# Substitutions in a minibinder against a Pseudomonas T5 Orf172 domain protein

The target was a bacteriophage T5 Orf172 DNA-binding domain-containing protein from Pseudomonas, possibly a single domain of it.

Target sequence: MSSFGFVYILANEAMPGVYKVGATDHSPNRRAIELSRGTGVPAPYSVVFYGEVDGAFAWEKKVHLALAGRRVTESREFFRGPLIDIIRAVEGDGELYSDWDSDEAKEAREPGCMNRHNPLWFEKNLYPPGYIERLRRERA

Starting minibinder, 86 residues: SKLKNAKIEIERLNEKKIKVRIDAPNIELSDEDFKEIKSKVKEKYPDVDFNKILITIMFKDGSSDRILPGGGRFGLTKEGDRIELK

Computed backbone of the complex, before any changes:
Amino acid sequence: MSSFGFVYILANEAMPGVYKVGATDHSPNRRAIELSRGTGVPAPYSVVFYGEVDGAFAWEKKVHLALAGRRVTESREFFRGPLIDIIRAVEGDGELYSDWDSDEAKEAREPGCMNRHNPLWFEKNLYPPGYIERLRRERA
Amino acid sequence: SKLKNAKIEIERLNEKKIKVRIDAPNIELSDEDFKEIKSKVKEKYPDVDFNKILITIMFKDGSSDRILPGGGRFGLTKEGDRIELK
């Protein structure tokens, strides 16, 4: 029995470079709110990326297998970046019917893109060259 | 139905997804309304295959309904709660 839903990526400022990959048959935004209220969660989760897919829970299992080498602990659904590699795993090979990128996801796809959309970008660099890549390497 | 009084915009986003924006806060769509939406989609995109396309119907209040590939349906409230549709 197919379950149309979402596979999503969450970030948390208390866990830089570590991302949660989950699935829901409701909305990723509601799921992030629910998870953020859990005992022991030190900061709210933010939704980085999600995709809409048929068989979302089955797809989540395949994504977790593809990311097994990045898994923080075997019993949890947390994975070390770089973020772009996690996004690519969730995207798969054409499985998603729709997707949504946060600003963080857009930056992961094309480093520096958020600076080009900022009207001050050419006059003031919001990030030094290579800053985002260094951050990811230090937290991977 | 209230669909006749609402402005409807249809945009194909990619080979798998069509977005329909309804300029109304939230309308409880009937079976006839869903058929009309599919008809309007087919008029604008004659090559569409409803067995391969997700149609997302967005209302002004942030809620949405979905017509799934193959004809199943569900909705989401603006808070993200799933609503089963006929």
């Amino acid at each position: 029995m197919s379950s149309f839903g979402f596979v999503y990526i969450l970030a948390n400022e208390a866990m830089p470079g570590v991302y949660k990959v989950g699935a829901t048959d409701h909305s990723p935004n509601r799921r992030a709110i629910e998870l953020s209220r859990g005992t022991g969660v030190p900061a709210p989760y933010s939704v980085v990326f999600y995709g809409e897919v048929d068989g979302a829970f089955a797809w989540e299992k395949k994504v977790h297998l593809a990311l097994a080498g990045r898994r923080v602990t075997e019993s949890r659904e947390f994975f070390r970046g770089p973020l772009i590699d996690i996004i690519r795993a969730v995207e798969g090979d054409g499985e998603l019917y729709s997707d949504w990128d946060s600003d963080e996801a857009k930056e992961a796809r094309e480093p520096g893109c958020m600076n080009r959309h900022n009207p001050l970008w050419f006059e003031k660099n919001l990030y030094p060259p290579g800053y985002i890549e260094r951050l990811r390497r230090e937290r991977a | 139905s209230k669909l006749k009084n609402a402005k409807i915009e249809i945009e194909r986003l990619n080979e798998k997804k069509i977005k329909v924006r309804i300029d109304a806060p939230n309308i409880e769509l009937s079976d006839e309304d869903f058929k009309e939406i599919k008809s309007k989609v087919k008029e604008k995109y004659p090559d569409v295959d409803f067995n391969k396309i997700l149609i997302t119907i967005m209302f002004k209040d942030g809620s949405s309904d979905r017509i799934l590939p193959g004809g199943g349906r569900f909705g989401l409230t603006k808070e993200g709660d799933r609503i089963e549709l006929k």

The site on the target comprised Phe6, Glu52, Tyr97 and Ser98 in strands, Arg30 in a helix, and Phe4, Asp25 to Ser27 and Gly94 to Leu96 in loops. All structures and outcomes below were computed, not measured. Each round made one substitution in the reference, meaning the best binder design so far, and was judged against it.

## 1. Aspartate 81 to asparagine

Changing aspartate 81 to asparagine yielded a far looser predicted binder. In the binder's sixth strand, Asp81 had rested against target Arg30 and formed a salt bridge with it. Asparagine is similar in shape but uncharged, and this variant could not be placed reliably on the target, so blaming the lost charge was only an inference.

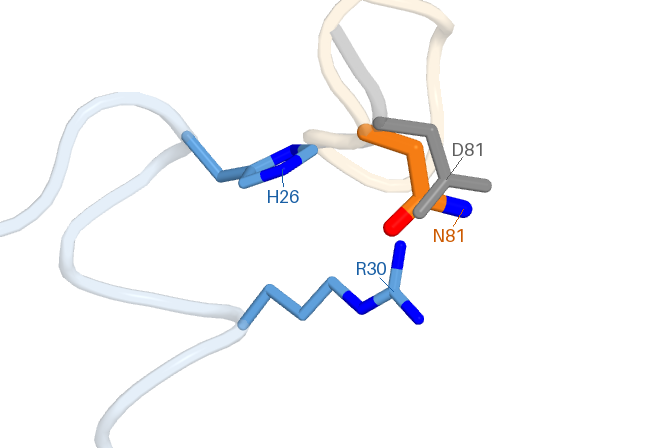
Aspartate 81 (gray) to asparagine (orange), with the variant laid onto the earlier pose beside target His26 and Arg30 (blue). These views use one predicted model apiece and draw its polar contacts as dashes; the text counts only contacts that most of the models share.

## 2. Leucine 13 to glutamate

With leucine 13 changed to glutamate, the binder appeared in the prediction to bind more tightly, and it became the reference. Neither side chain, in the first strand, kept a consistent contact with the target, so the contacts did not explain the gain.

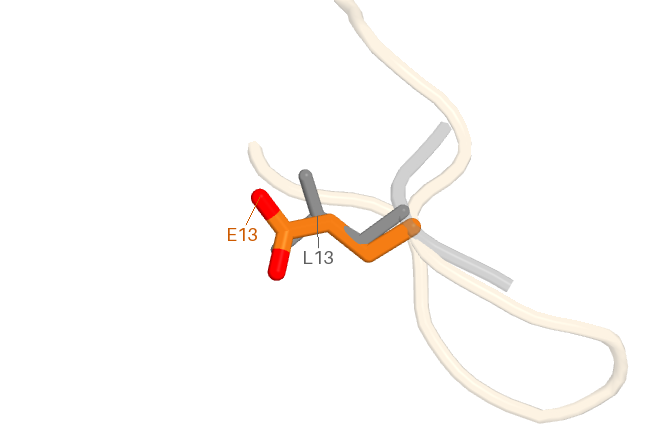
Leucine 13 to glutamate, with no target residue near enough to draw.

## 3. Leucine 68 to serine

Relative to the reference, leucine 68 to serine made the design a poorer predicted binder. Both residues lay against target Phe4 from the fourth strand. Small, polar serine probably offered the aromatic ring too little nonpolar surface, even though the contact survived.

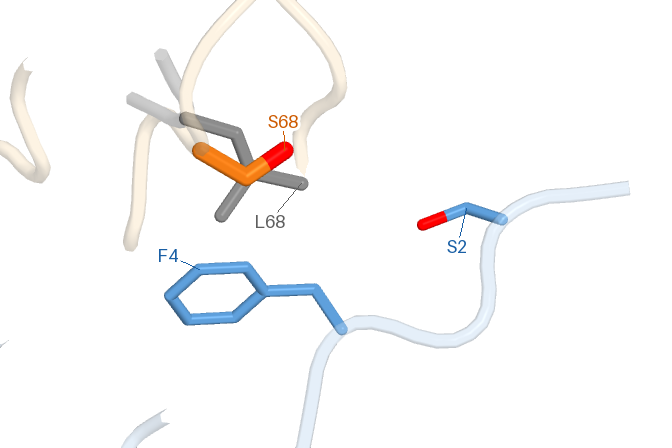
Leucine 68 to serine, near target Ser2 and Phe4.

## 4. Lysine 16 to tyrosine

All told, the lysine 16 to tyrosine variant was predicted to bind far more weakly. From a binder loop, Lys16 had hydrogen-bonded to the backbone of target Gly94 and leaned on target Tyr97. Lysine suits that double role, having a flexible hydrocarbon stem and an amine tip. The variant had no dependable binding position.

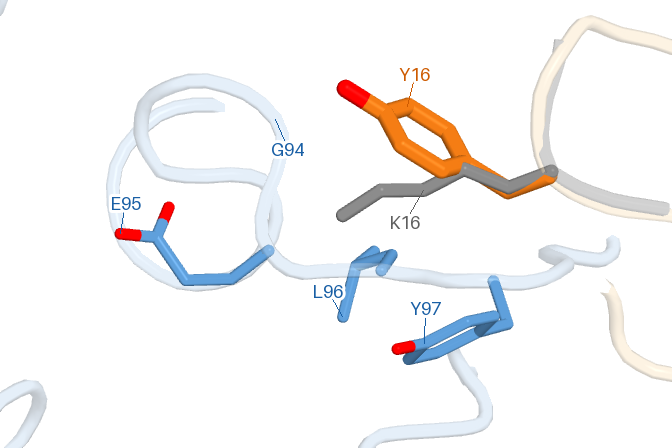
Lysine 16 to tyrosine, laid onto the earlier pose beside target Gly94 through Tyr97.

## 5. Isoleucine 53 to glycine

Isoleucine 53 to glycine seemed to disfavor complex formation in the model. The binder's loop residue Ile53 had only grazed target Tyr97, and glycine made no lasting contact. Elsewhere, binder Lys17 gained contact with target Tyr97, while binder Arg82 lost its packing against target Asp25. Glycine may have loosened the loop and shifted how the binder sat.

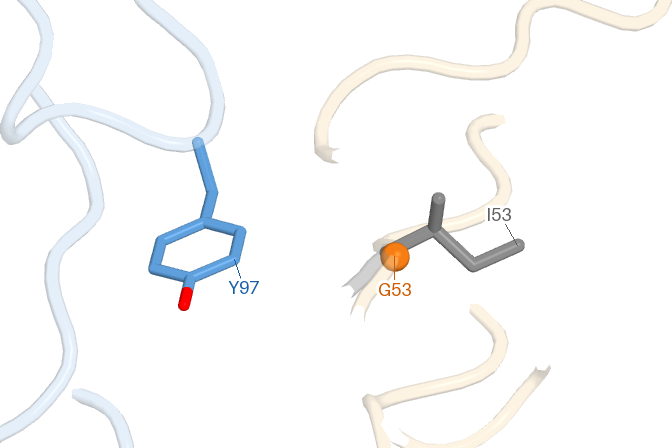
Isoleucine 53 to glycine, near target Tyr97.

## 6. Leucine 68 to threonine

Leucine 68 to threonine yielded a tighter predicted binder and joined Glu13 in the reference. Like leucine and serine, threonine met target Phe4, so the contact alone could not distinguish them. Its branching at the beta carbon suits a strand, and it has a methyl group that serine lacks, which together may explain its advantage over both.

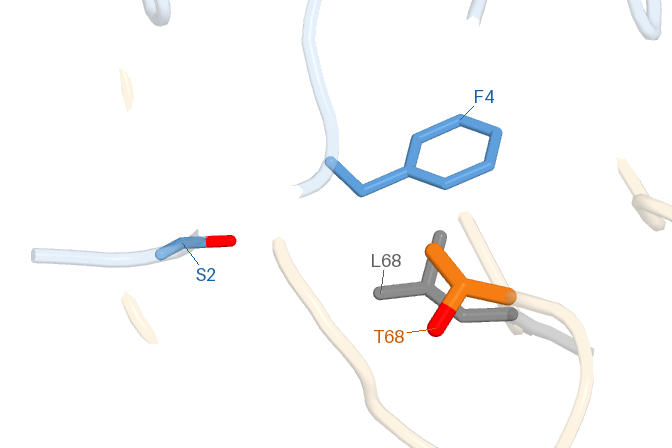
Leucine 68 to threonine, near target Ser2 and Phe4.

## 7. Leucine 54 to lysine

With leucine 54 changed to lysine, the binder was predicted to bind far less tightly. Leu54, in the binder's third strand, had nestled among target Phe4, Glu52 and Tyr97, whereas the variant's placement was uncertain. Although lysine might have paired with the glutamate, putting a charge between the aromatic rings probably cost more than it returned.

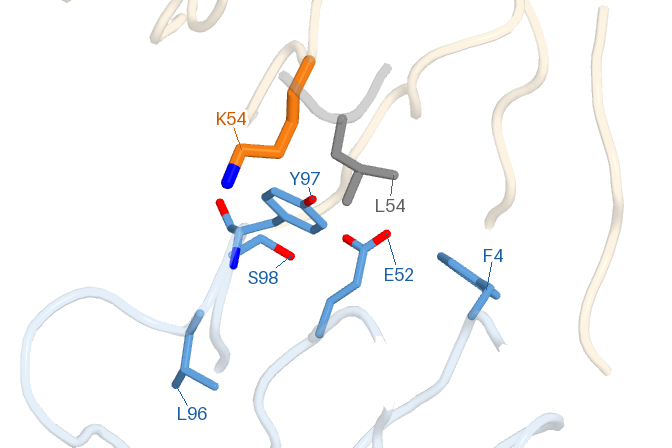
Leucine 54 to lysine, among target residues including Phe4, Glu52 and Tyr97.

## 8. Lysine 16 to tyrosine

Relative to the reference, which now carried Thr68, lysine 16 to tyrosine made the design a far poorer predicted binder. The lysine had still linked the backbone of target Gly94 with target Tyr97. As in round 4, the variant gave no trustworthy arrangement from which to read new contacts.

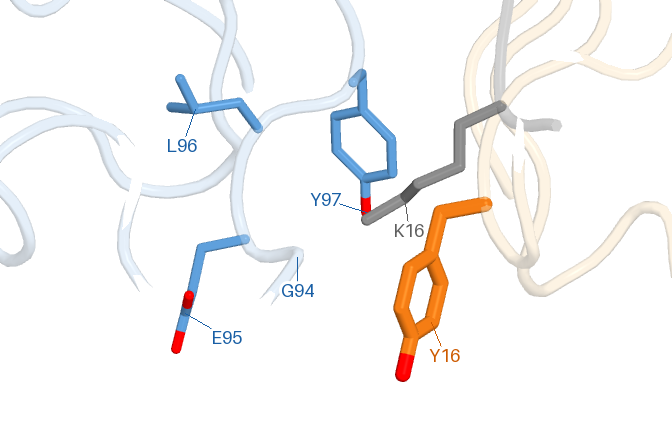
Lysine 16 to tyrosine, beside target Gly94 through Tyr97.

## 9. Aspartate 81 to tyrosine

Overall, the aspartate 81 to tyrosine variant was computed to bind about as strongly as the reference, and it was not kept. Tyrosine gave up the salt bridge to target Arg30 but still lay against that residue, and binder Glu79 gained a backbone hydrogen bond to it. Aromatic rings pair well with arginine, so these contacts may have offset the loss.

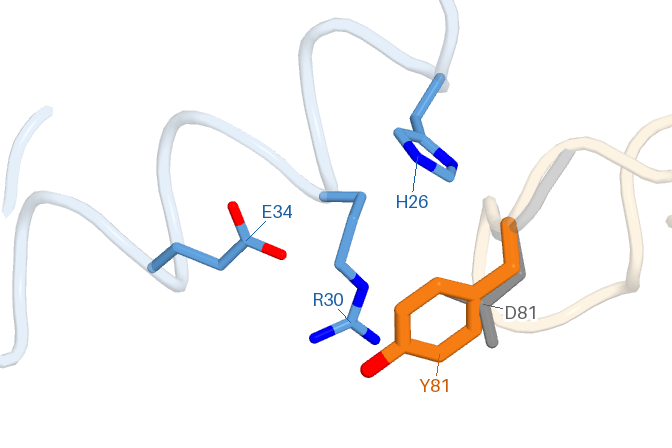
Aspartate 81 to tyrosine, with the old binder laid onto the new pose near target His26, Arg30 and Glu34.

## 10. Leucine 76 to serine

In the prediction, leucine 76 to serine seemed to strongly disfavor complex formation. From the fifth strand, the reference's Leu76 had covered target Phe6 and His26, while the variant could not be positioned with confidence. Those rings presumably needed a larger, more hydrophobic partner than serine.

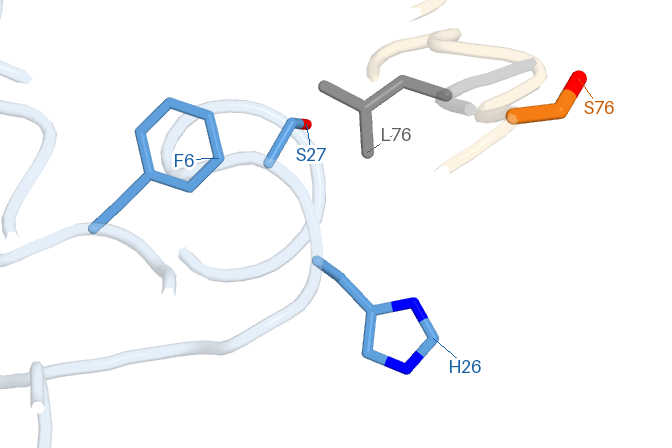
Leucine 76 to serine, laid onto the earlier pose near target Phe6, His26 and Ser27.

## 11. Lysine 17 to histidine

Lysine 17 to histidine yielded a tighter modelled binder and was carried forward with Glu13 and Thr68. Both residues sat against target Ser98 from the second strand. The compact ring may have fitted better than a long, charged chain, but the unchanged contact left the reason open.

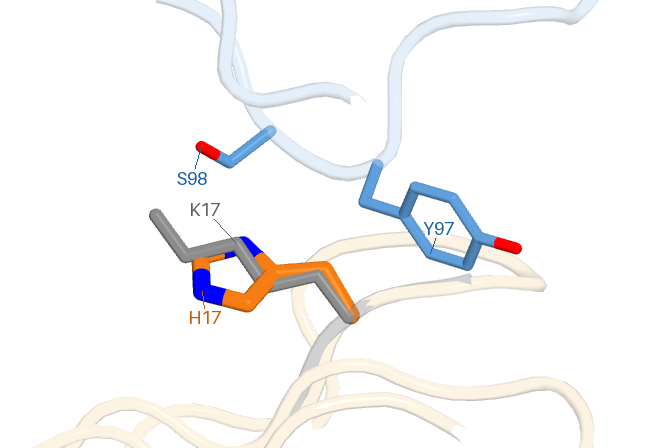
Lysine 17 to histidine, with the old binder laid onto the new pose near target Tyr97 and Ser98.

## 12. Lysine 16 to tyrosine

With lysine 16 changed to tyrosine, now next to His17, the binder appeared in the model to bind less tightly. This time the tyrosine could be placed: it kept the contact with target Tyr97 but lost the hydrogen bond to the backbone of target Gly94. The penalty was milder than before, yet lysine was preferred in every background, plausibly because of that bond.

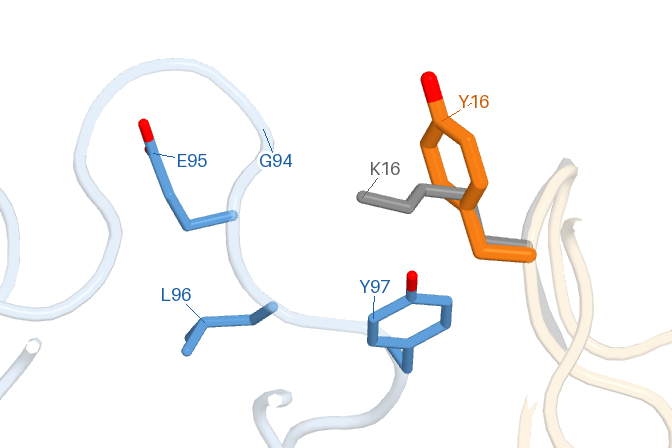
Lysine 16 to tyrosine, with target Gly94, Glu95, Leu96 and Tyr97.

## 13. Aspartate 81 to asparagine

Relative to the reference, aspartate 81 to asparagine made a roughly equivalent predicted binder, and aspartate stayed. A hydrogen bond to target Arg30 replaced the salt bridge and packing. The same substitution had been very costly in round 1, which suggested that the intervening substitutions had together made the binder less dependent on this charge.

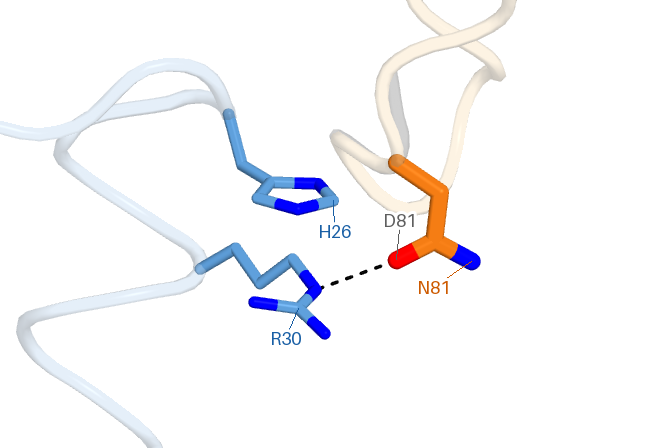
Aspartate 81 to asparagine, near target His26 and Arg30.

## 14. Histidine 17 to isoleucine

All told, the histidine 17 to isoleucine variant was expected to bind far more weakly. Isoleucine touched target Tyr97 as well as Ser98, and binder Lys16 gained a hydrogen bond to the backbone of target Leu96. However, binder Asn14 lost its hydrogen bond to the backbone of target Tyr97. The branched side chain may have disturbed the local fit, outweighing the added contacts.

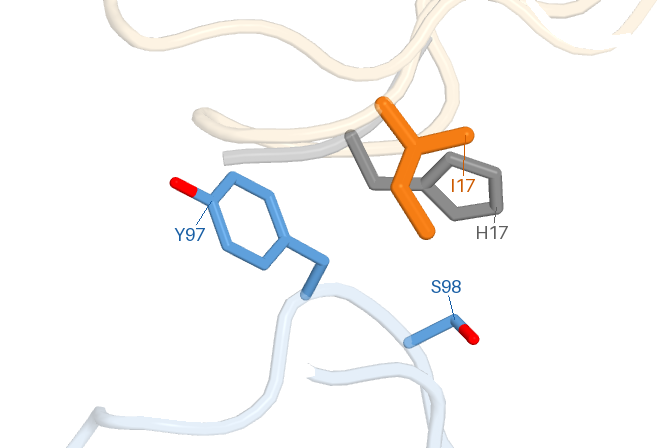
Histidine 17 to isoleucine, near target Tyr97 and Ser98.

## 15. Phenylalanine 74 to arginine

Phenylalanine 74 to arginine seemed to strongly disfavor the modelled complex. In the fifth strand, packing against target Phe4 gave way to a hydrogen bond to its backbone. Binder Arg82 meanwhile gained a salt bridge with target Asp25 but lost its hydrogen bonds to the backbone of target Phe4 and Asp25. The new polar contacts were apparently a poor exchange for the aromatic packing and the original bonds.

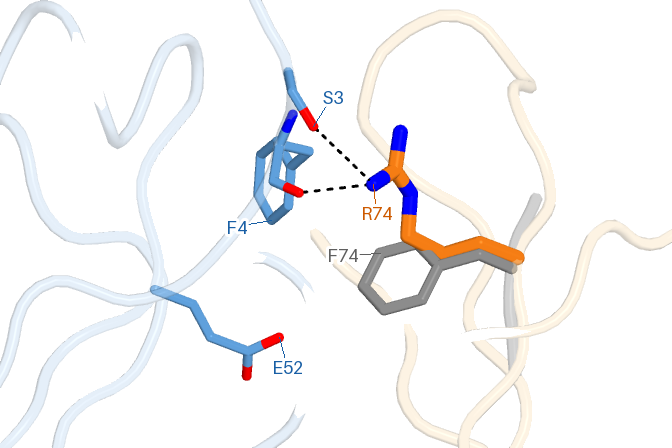
Phenylalanine 74 to arginine, near target Ser3, Phe4 and Glu52.

## 16. Lysine 52 to leucine

Lysine 52 to leucine yielded a binder predicted to be about equivalent to the reference, which stayed unchanged. Either side chain in this binder loop merely brushed target Tyr97, so the position was probably too peripheral for the swap to matter.

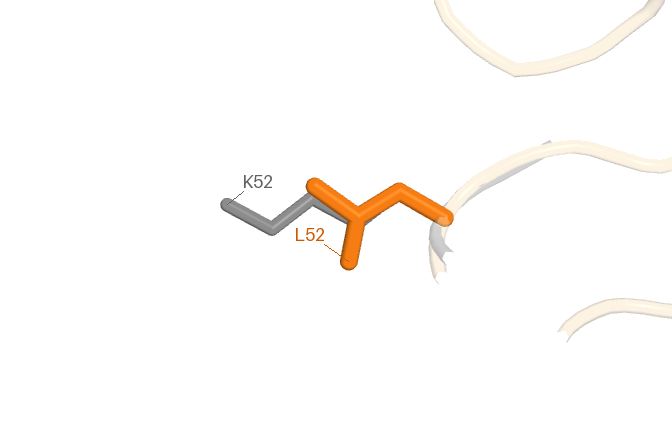
Lysine 52 to leucine, with no target residue close enough to show.

## 17. Arginine 82 to alanine

With arginine 82 changed to alanine, the binder was predicted to bind far less tightly. From the sixth strand, binder Arg82 had hydrogen-bonded to the backbone of target Phe4 and Asp25 while lying along target Asp25 and His26. Alanine engaged only that histidine, through packing and a backbone hydrogen bond. It lacks arginine's reach and side-chain donors, which likely explained the drop.

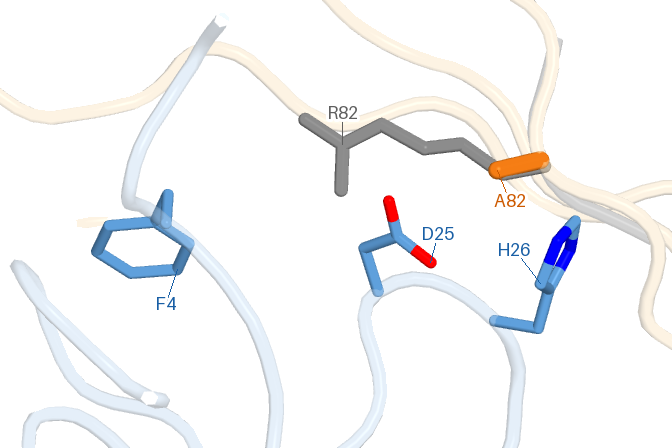
Arginine 82 to alanine, near target Phe4, Asp25 and His26.

## The best design and what the target wants

The best design came from round 11 and combined leucine 13 to glutamate, leucine 68 to threonine and lysine 17 to histidine. Its predicted binding was far better than that of the start, and its interface was modelled with confidence.

Final sequence: SKLKNAKIEIERENEKHIKVRIDAPNIELSDEDFKEIKSKVKEKYPDVDFNKILITIMFKDGSSDRITPGGGRFGLTKEGDRIELK

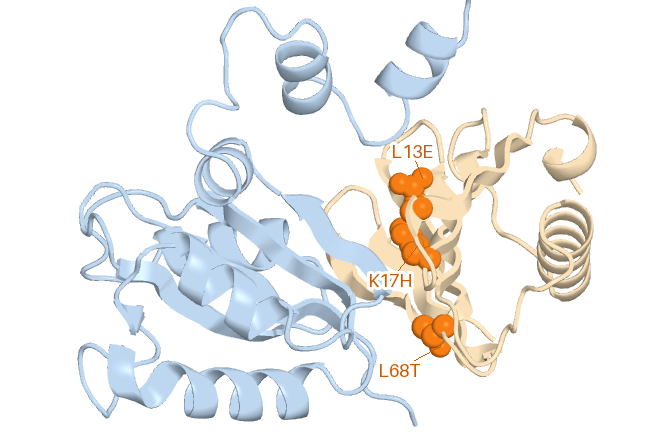
The final complex, with the target pale blue, the binder pale orange and the side chains that differ from the start as orange spheres.

The predictions favored hydrophobic cover for the target's rings: binder Leu54 against target Phe4 and Tyr97, binder Phe74 against target Phe4, and binder Leu76 against target Phe6 and His26. Around these they favored long hydrogen-bond donors, binder Lys16 and Arg82, that reached the target's loop backbone. Binder Asn14, Arg66, Pro69 and Gly80 also made contacts but were never varied.

Among the residues tried in the binder, threonine was best at 68, histidine at 17 and glutamate at 13, the last without any steady contact. Position 81, facing target Arg30, accepted tyrosine or asparagine in later references, although aspartate was the safer choice. The predictions argued against a positive charge at binder positions 54 or 74, serine at 68 or 76, glycine at 53, tyrosine at 16, isoleucine at 17 and alanine at 82.